Biochemist: This site mixes charged helices, strands bearing hydrophobic side chains, and loops. How does a binder cover the greasy parts while satisfying the charges beside them? The target is a Nudix hydrolase domain-containing protein from Hyphomicrobiales.

Target sequence: MPYADTESTSEQAKADAYRERSVRTQYGALCFRKSETVPEKLEILLITSRETGRWVIPKGWPMRKKKPHQAAGLEAWQEAGVKGRIQKKPCGTYSYIKKMSKGALVPAVVEVFLLEVRELAKSFPEQKQRQRRWFTPEAAASAVSEPELKALIAGLNQYGGLKPALPATS

Starting minibinder, 84 residues: MSSSSEEAERLLQALLREIDRRYREAMRSLAGASPAERQEFERIVDVRIRRMAQHAPNPEKLRAAYATVVWIMEEVLQEILRRQ

Here is the predicted structure of the unmutated complex.
Amino acid sequence: MPYADTESTSEQAKADAYRERSVRTQYGALCFRKSETVPEKLEILLITSRETGRWVIPKGWPMRKKKPHQAAGLEAWQEAGVKGRIQKKPCGTYSYIKKMSKGALVPAVVEVFLLEVRELAKSFPEQKQRQRRWFTPEAAASAVSEPELKALIAGLNQYGGLKPALPATS
Amino acid sequence: MSSSSEEAERLLQALLREIDRRYREAMRSLAGASPAERQEFERIVDVRIRRMAQHAPNPEKLRAAYATVVWIMEEVLQEILRRQ
Repeated sequence: MPYADTESTSEQAKADAYRERSVRTQYGALCFRKSETVPEKLEILLITSRETGRWVIPKGWPMRKKKPHQAAGLEAWQEAGVKGRIQKKPCGTYSYIKKMSKGALVPAVVEVFLLEVRELAKSFPEQKQRQRRWFTPEAAASAVSEPELKALIAGLNQYGGLKPALPATS
Repeated sequence: MSSSSEEAERLLQALLREIDRRYREAMRSLAGASPAERQEFERIVDVRIRRMAQHAPNPEKLRAAYATVVWIMEEVLQEILRRQ
């Protein structure tokens, strides 16, 4: 059905609202650190998706009794072995299609929270299921598939106060 | 201003025409898919098109949302075709 010529009705408006409610929200952590080789630059930690092997950020569904940023932080721990300082306010969102194990396609929106990495654990819950790797921002933006996530990564230094909080070594 | 609003509306209409063209191409590629699979494509994509249109007053947000619609259309199309 052509989109541009659809007649609007009360039933169409209700159907549109119902379909929009089917989009599921997830919380994700955009994990960064100060580069060890280029002090003025950041590095981004990505992990592989269990289903596709694509590079993604740690993310997951809402958790009972957890605020969104707390859920994102716990996903970073569970999926990447990351602990650090997570911002309470999201830096942005991105949309993607989640492929469920039964073949269903679920539209999802990920609210993204910046996490400054303070610790990478050698043992963590999903270590056998995930590869993890540090990327330059440019390489990370190229590695992920989602257009809005590429834009969030590319703009990291533009989100005021995103500079590494740790002092340079003397 | 009304001239800035007219430009935003013209951009929206241009992007909707491009989406309609791509949507029709995708539906032709799904001609061999089941009715349920074609409906799945339509359901997912229609939500994103309507969400995109809500950004009309801001051209930068509108263009970013357009990129998302095009990408989601392709992702859903390829998954349904892979099932064939």

Structural biologist: We can compare each design with the baseline, the best one so far. All structures and binding outcomes here are computed predictions, with no assay behind them.

Biochemist: What do L16V, E42D and R43P do to the binder?

Structural biologist: It is predicted to bind worse, with no reliable placement on the target. Originally R43 rests against target R19, E42 grazes target M1, and L16 has no stable partner. Proline may disrupt helix 2, though its effect isn't isolated.

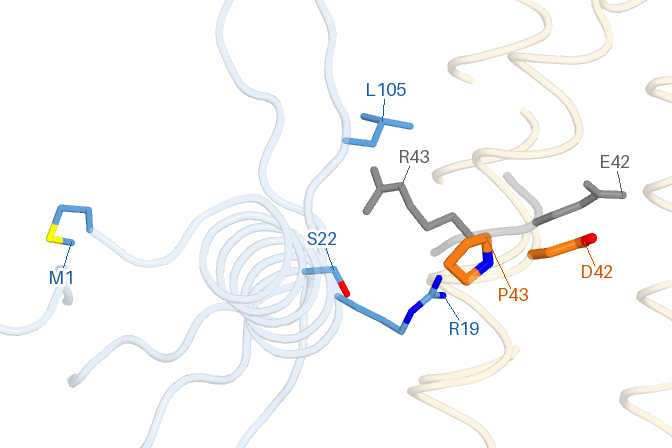
R43P and E42D near target M1 and R19, with old side chains gray, new ones orange and target residues blue. Throughout, dashed lines are the polar contacts of just the one model drawn; some don't hold up in repeat predictions, and the text doesn't count them.

Biochemist: How about V47L with V76K?

Structural biologist: Predicted binding is far worse, and no convincing complex forms. V47 lies against target R19, and V76 against target I97 and L105, a hydrophobic patch that probably suits a charged lysine poorly.

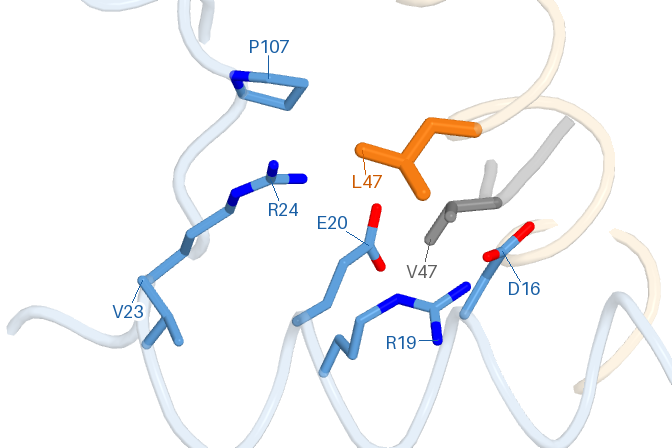
V47L beside target R19 and V23.

Biochemist: And E42T with R50E?

Structural biologist: This design is predicted to bind worse, its position uncertain. R50 forms a salt bridge with target D16, which glutamate might instead repel.

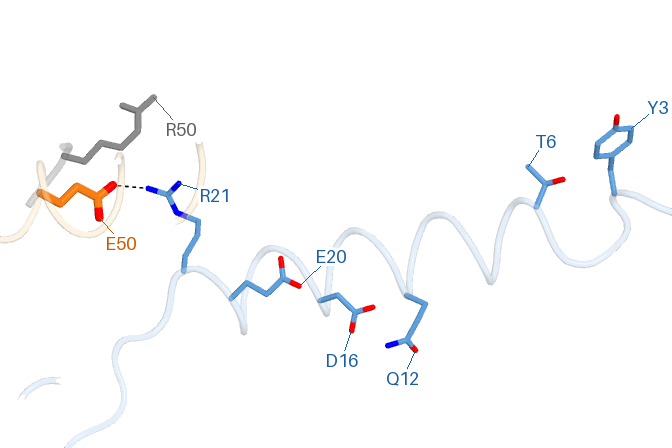
R50E near target D16 and E20.

Biochemist: What follows from R24K, I44M and R83N?

Structural biologist: Much worse predicted binding, without a dependable pose. In the baseline, I44 fits against target L105 and P107, R83 hydrogen-bonds to the target's G103 backbone, and R24 has no lasting contact. Flexible methionine may fit less well, and asparagine may fall short.

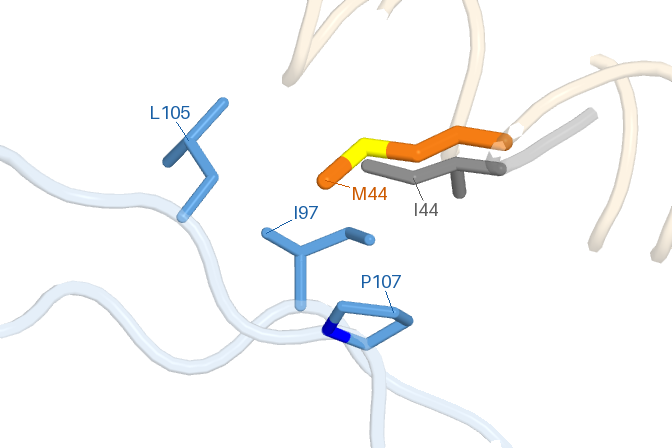
I44M with target I97, L105 and P107.

Biochemist: Take V47I, W71Q and I72T.

Structural biologist: That design is predicted to bind far worse and cannot be placed confidently. V47 meets target R19, W71 covers target Y96, S145, E146 and P147, and I72 touches target I97. Smaller polar residues on helix 3 plausibly sacrifice that packing.

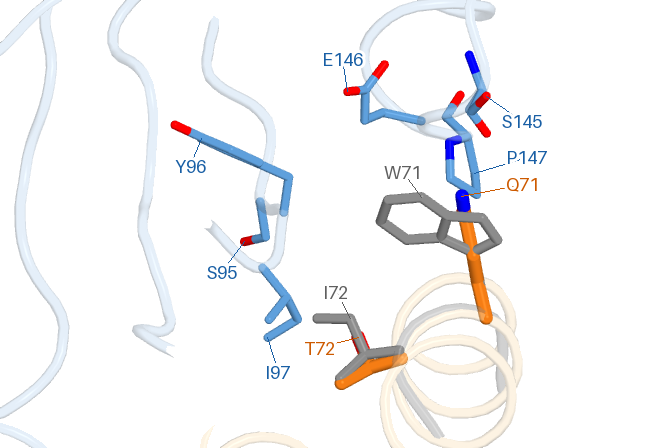
W71Q and I72T overlaid on the earlier pose, by target Y96, I97 and P147.

Biochemist: What about R50V, Q54F and V76A?

Structural biologist: Binding is predicted to be worse, again with no trustworthy pose. Valine cannot keep R50's salt bridge to target D16, and alanine offers target I97 and L105 less surface. Q54 has no regular partner to lose. The starting design remains the baseline.

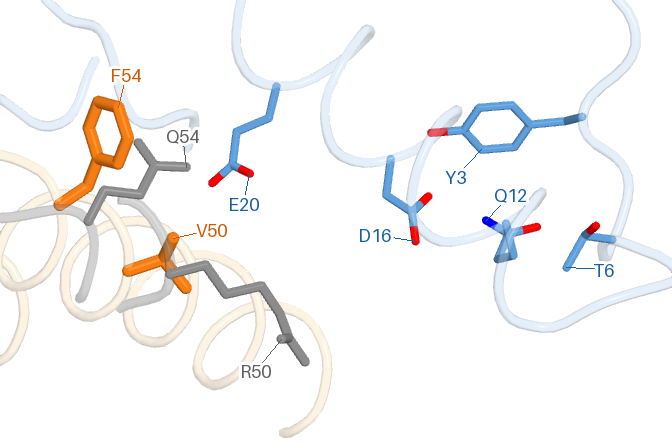
R50V and Q54F near target D16 and E20.

Biochemist: And R50A, A53R and A67E?

Structural biologist: Together they are predicted to bind better, and become the baseline. A50 still packs against target D16, and R53 newly reaches target Q12. E67 loses alanine's faint touch on target P147, and R43 leaves target R19. Moving the arginine along helix 2 may ease R50's repulsion with that same R19, but removing R50 evidently doesn't guarantee a gain.

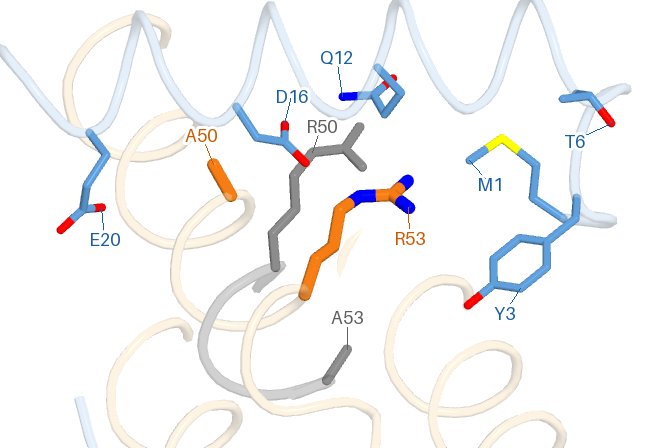
R50A and A53R with target Q12 and D16.

Biochemist: How do L12Q, R53S and H55K fare?

Structural biologist: The design is predicted to bind worse. Serine loses R53's contact with target Q12, and A50 parts from target D16. Positions 12 and 55 have no stable target contact before or after, so arginine's reach may matter, though effects on the binder's fold are possible.

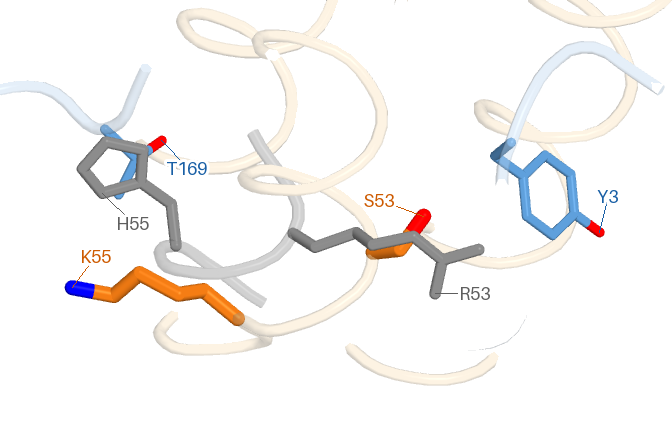
R53S and H55K with target Y3 and T169, the old binder overlaid on the new pose.

Biochemist: What does T68S do alone?

Structural biologist: It is predicted to bind better, and is kept. In this baseline threonine only packs against target E148; serine also hydrogen-bonds to it, while I72 gains contact with target S95. Dropping a methyl group may let the hydroxyl orient more favorably.

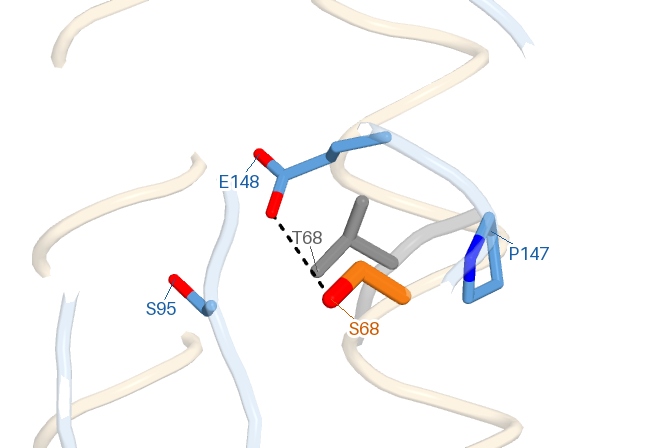
T68S among target S95, P147 and E148.

Biochemist: And S68Q?

Structural biologist: With glutamine, the design is predicted to bind far worse. It keeps the bond to target E148 and adds bonding to target S95, but the binder shifts: I44 leaves target P107, and V47 leaves target R19 and V23. The longer side chain seems to gain hydrogen bonds at the expense of packing elsewhere.

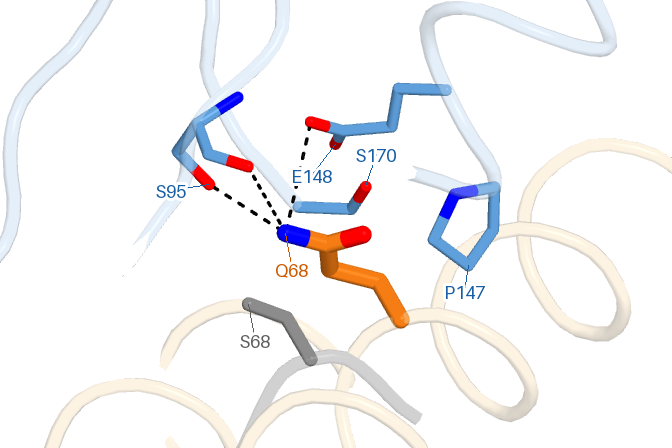
S68Q beside target S95 and E148.

Biochemist: What about L11R with V47I?

Structural biologist: This pair is predicted to bind better and carries forward. The contacts don't explain why: position 11 has no steady partner, and I47 only brushes target S22 and V23, whereas valine packs against target R19 and V23. Elsewhere, A64 gains contact with target E148.

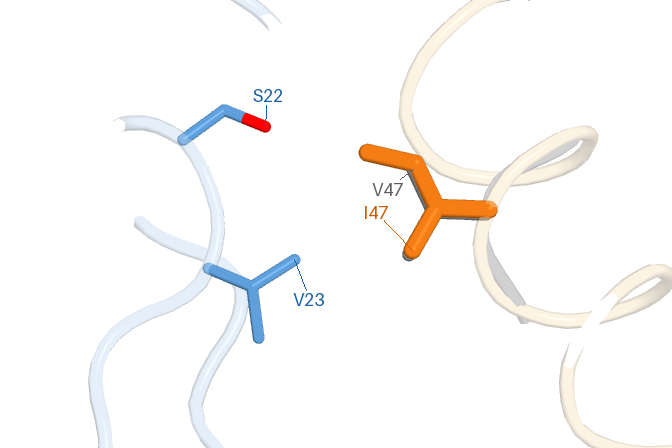
V47I near target S22 and V23, the old binder overlaid on the new pose.

Biochemist: Consider I49V, Q54R and H55L.

Structural biologist: Predicted binding is better, so all three join the baseline. From previously unengaged positions, V49 packs against target Y3 and binder R54 forms a salt bridge with target E20. L55, like histidine, just skims target E148. Binder L16 and R17 settle onto the target's N-terminal loop, although R48 loses its bond to target S95. Charge pairing and loop packing may both contribute.

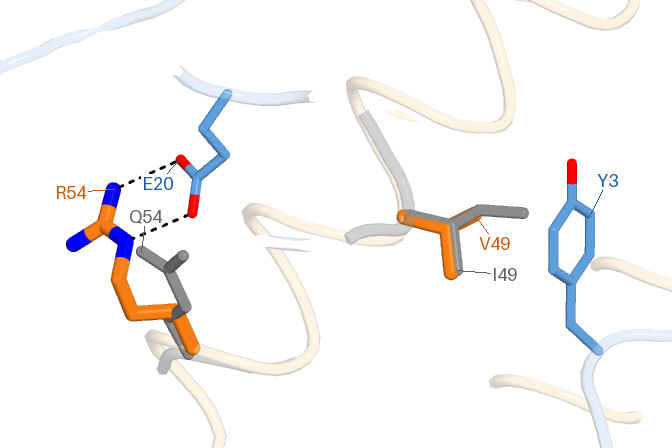
Q54R and I49V with target E20 and Y3, the old binder overlaid on the new pose.

Biochemist: What happens with D20H, R54K and S68T?

Structural biologist: The design is predicted to bind worse. D20 hydrogen-bonds to the backbone of target Y3 and A4, whereas histidine loses hold, perhaps because a carboxylate better accepts bonds from backbone amides. K54 keeps the salt bridge to target E20, but T68 loses serine's bonds to target S95 and E148, so the cost may be shared.

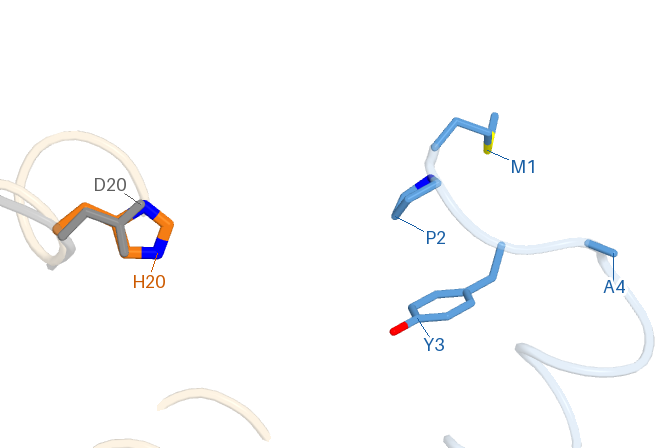
D20H beside target P2, Y3 and A4.

Biochemist: And V45I, A50K and V76L?

Structural biologist: These larger residues give worse predicted binding. Each keeps its target partners: Y3 for I45, D16 for K50, I97 and L105 for L76. However, R53 loses target Q12 and D16, and binder R54 stops packing against target E20. Lysine may compete with the neighboring arginines.

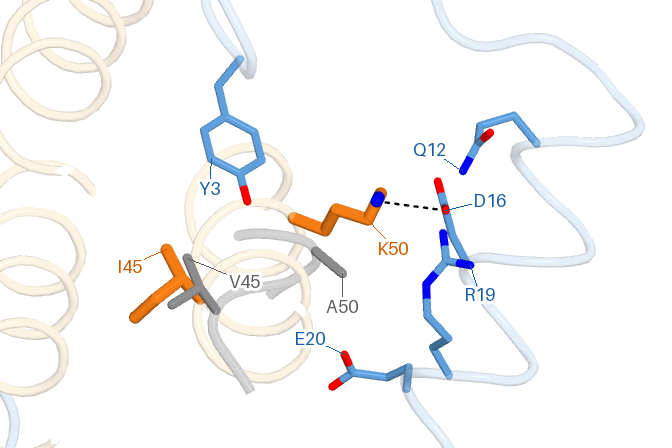
A50K and V45I with target D16 and Y3.

Biochemist: How about A64K with E79D?

Structural biologist: That design is predicted to bind worse. Position 64 moves from target E148 to A151, and S68 loses its bond to target E148. D79 retains glutamate's contacts with target K99 and L105, so lysine's bulk is a plausible but unproven cause.

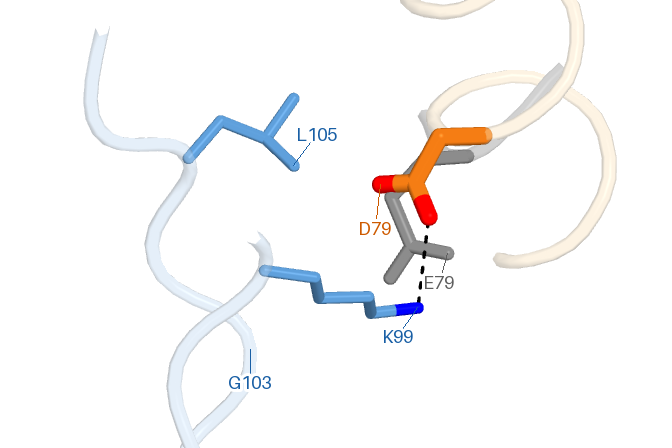
E79D near target K99, G103 and L105.

Biochemist: And R17H, D46F and E67I?

Structural biologist: Far worse binding is predicted. H17 loses arginine's salt bridge to target D5, and F46 trades aspartate's hydrogen bonding with target Y3 for packing against target M1 and R19. Position 67 touches target P147 either way. A loosened grip on the N-terminal loop is the likely reason.

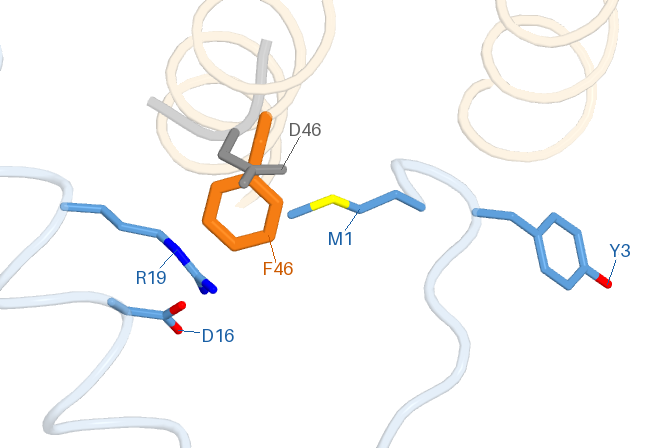
D46F among target M1, Y3 and R19.

Biochemist: Which design comes out best overall?

Structural biologist: The one with the replacements L11R, V47I, I49V, R50A, A53R, Q54R, H55L, A67E and T68S. It is predicted to bind far better than the start, with a confidently modelled interface.

Final sequence: MSSSSEEAERRLQALLREIDRRYREAMRSLAGASPAERQEFERIVDIRVARMRRLAPNPEKLRAAYESVVWIMEEVLQEILRRQ

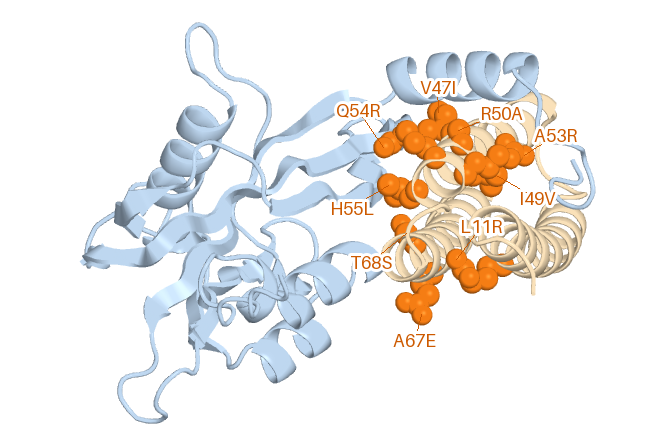
The final complex, target pale blue and binder pale orange, with side chains that differ from the start as orange spheres.

Biochemist: So what does this target want from a binder?

Structural biologist: The predictions favor hydrophobic I44, W71, I72 and V76 over the target surface around Y96, I97, L105 and P147, with a small serine at 68 bonding to target S95 and E148. For the target's N-terminal loop, they favor aspartates at 20 and 46, arginine at 17, and nonpolar L16 and V49 against target Y3. Facing target D16 and E20, they favor alanine at 50 with arginines at 53 and 54.

They disfavor polar replacements on the hydrophobic patch, proline in helix 2, long side chains at 50, 64 or 68, and losing hydrogen bonds to the loop. Only position 68 is varied alone, so the other preferences are inferred from contacts and combined replacements.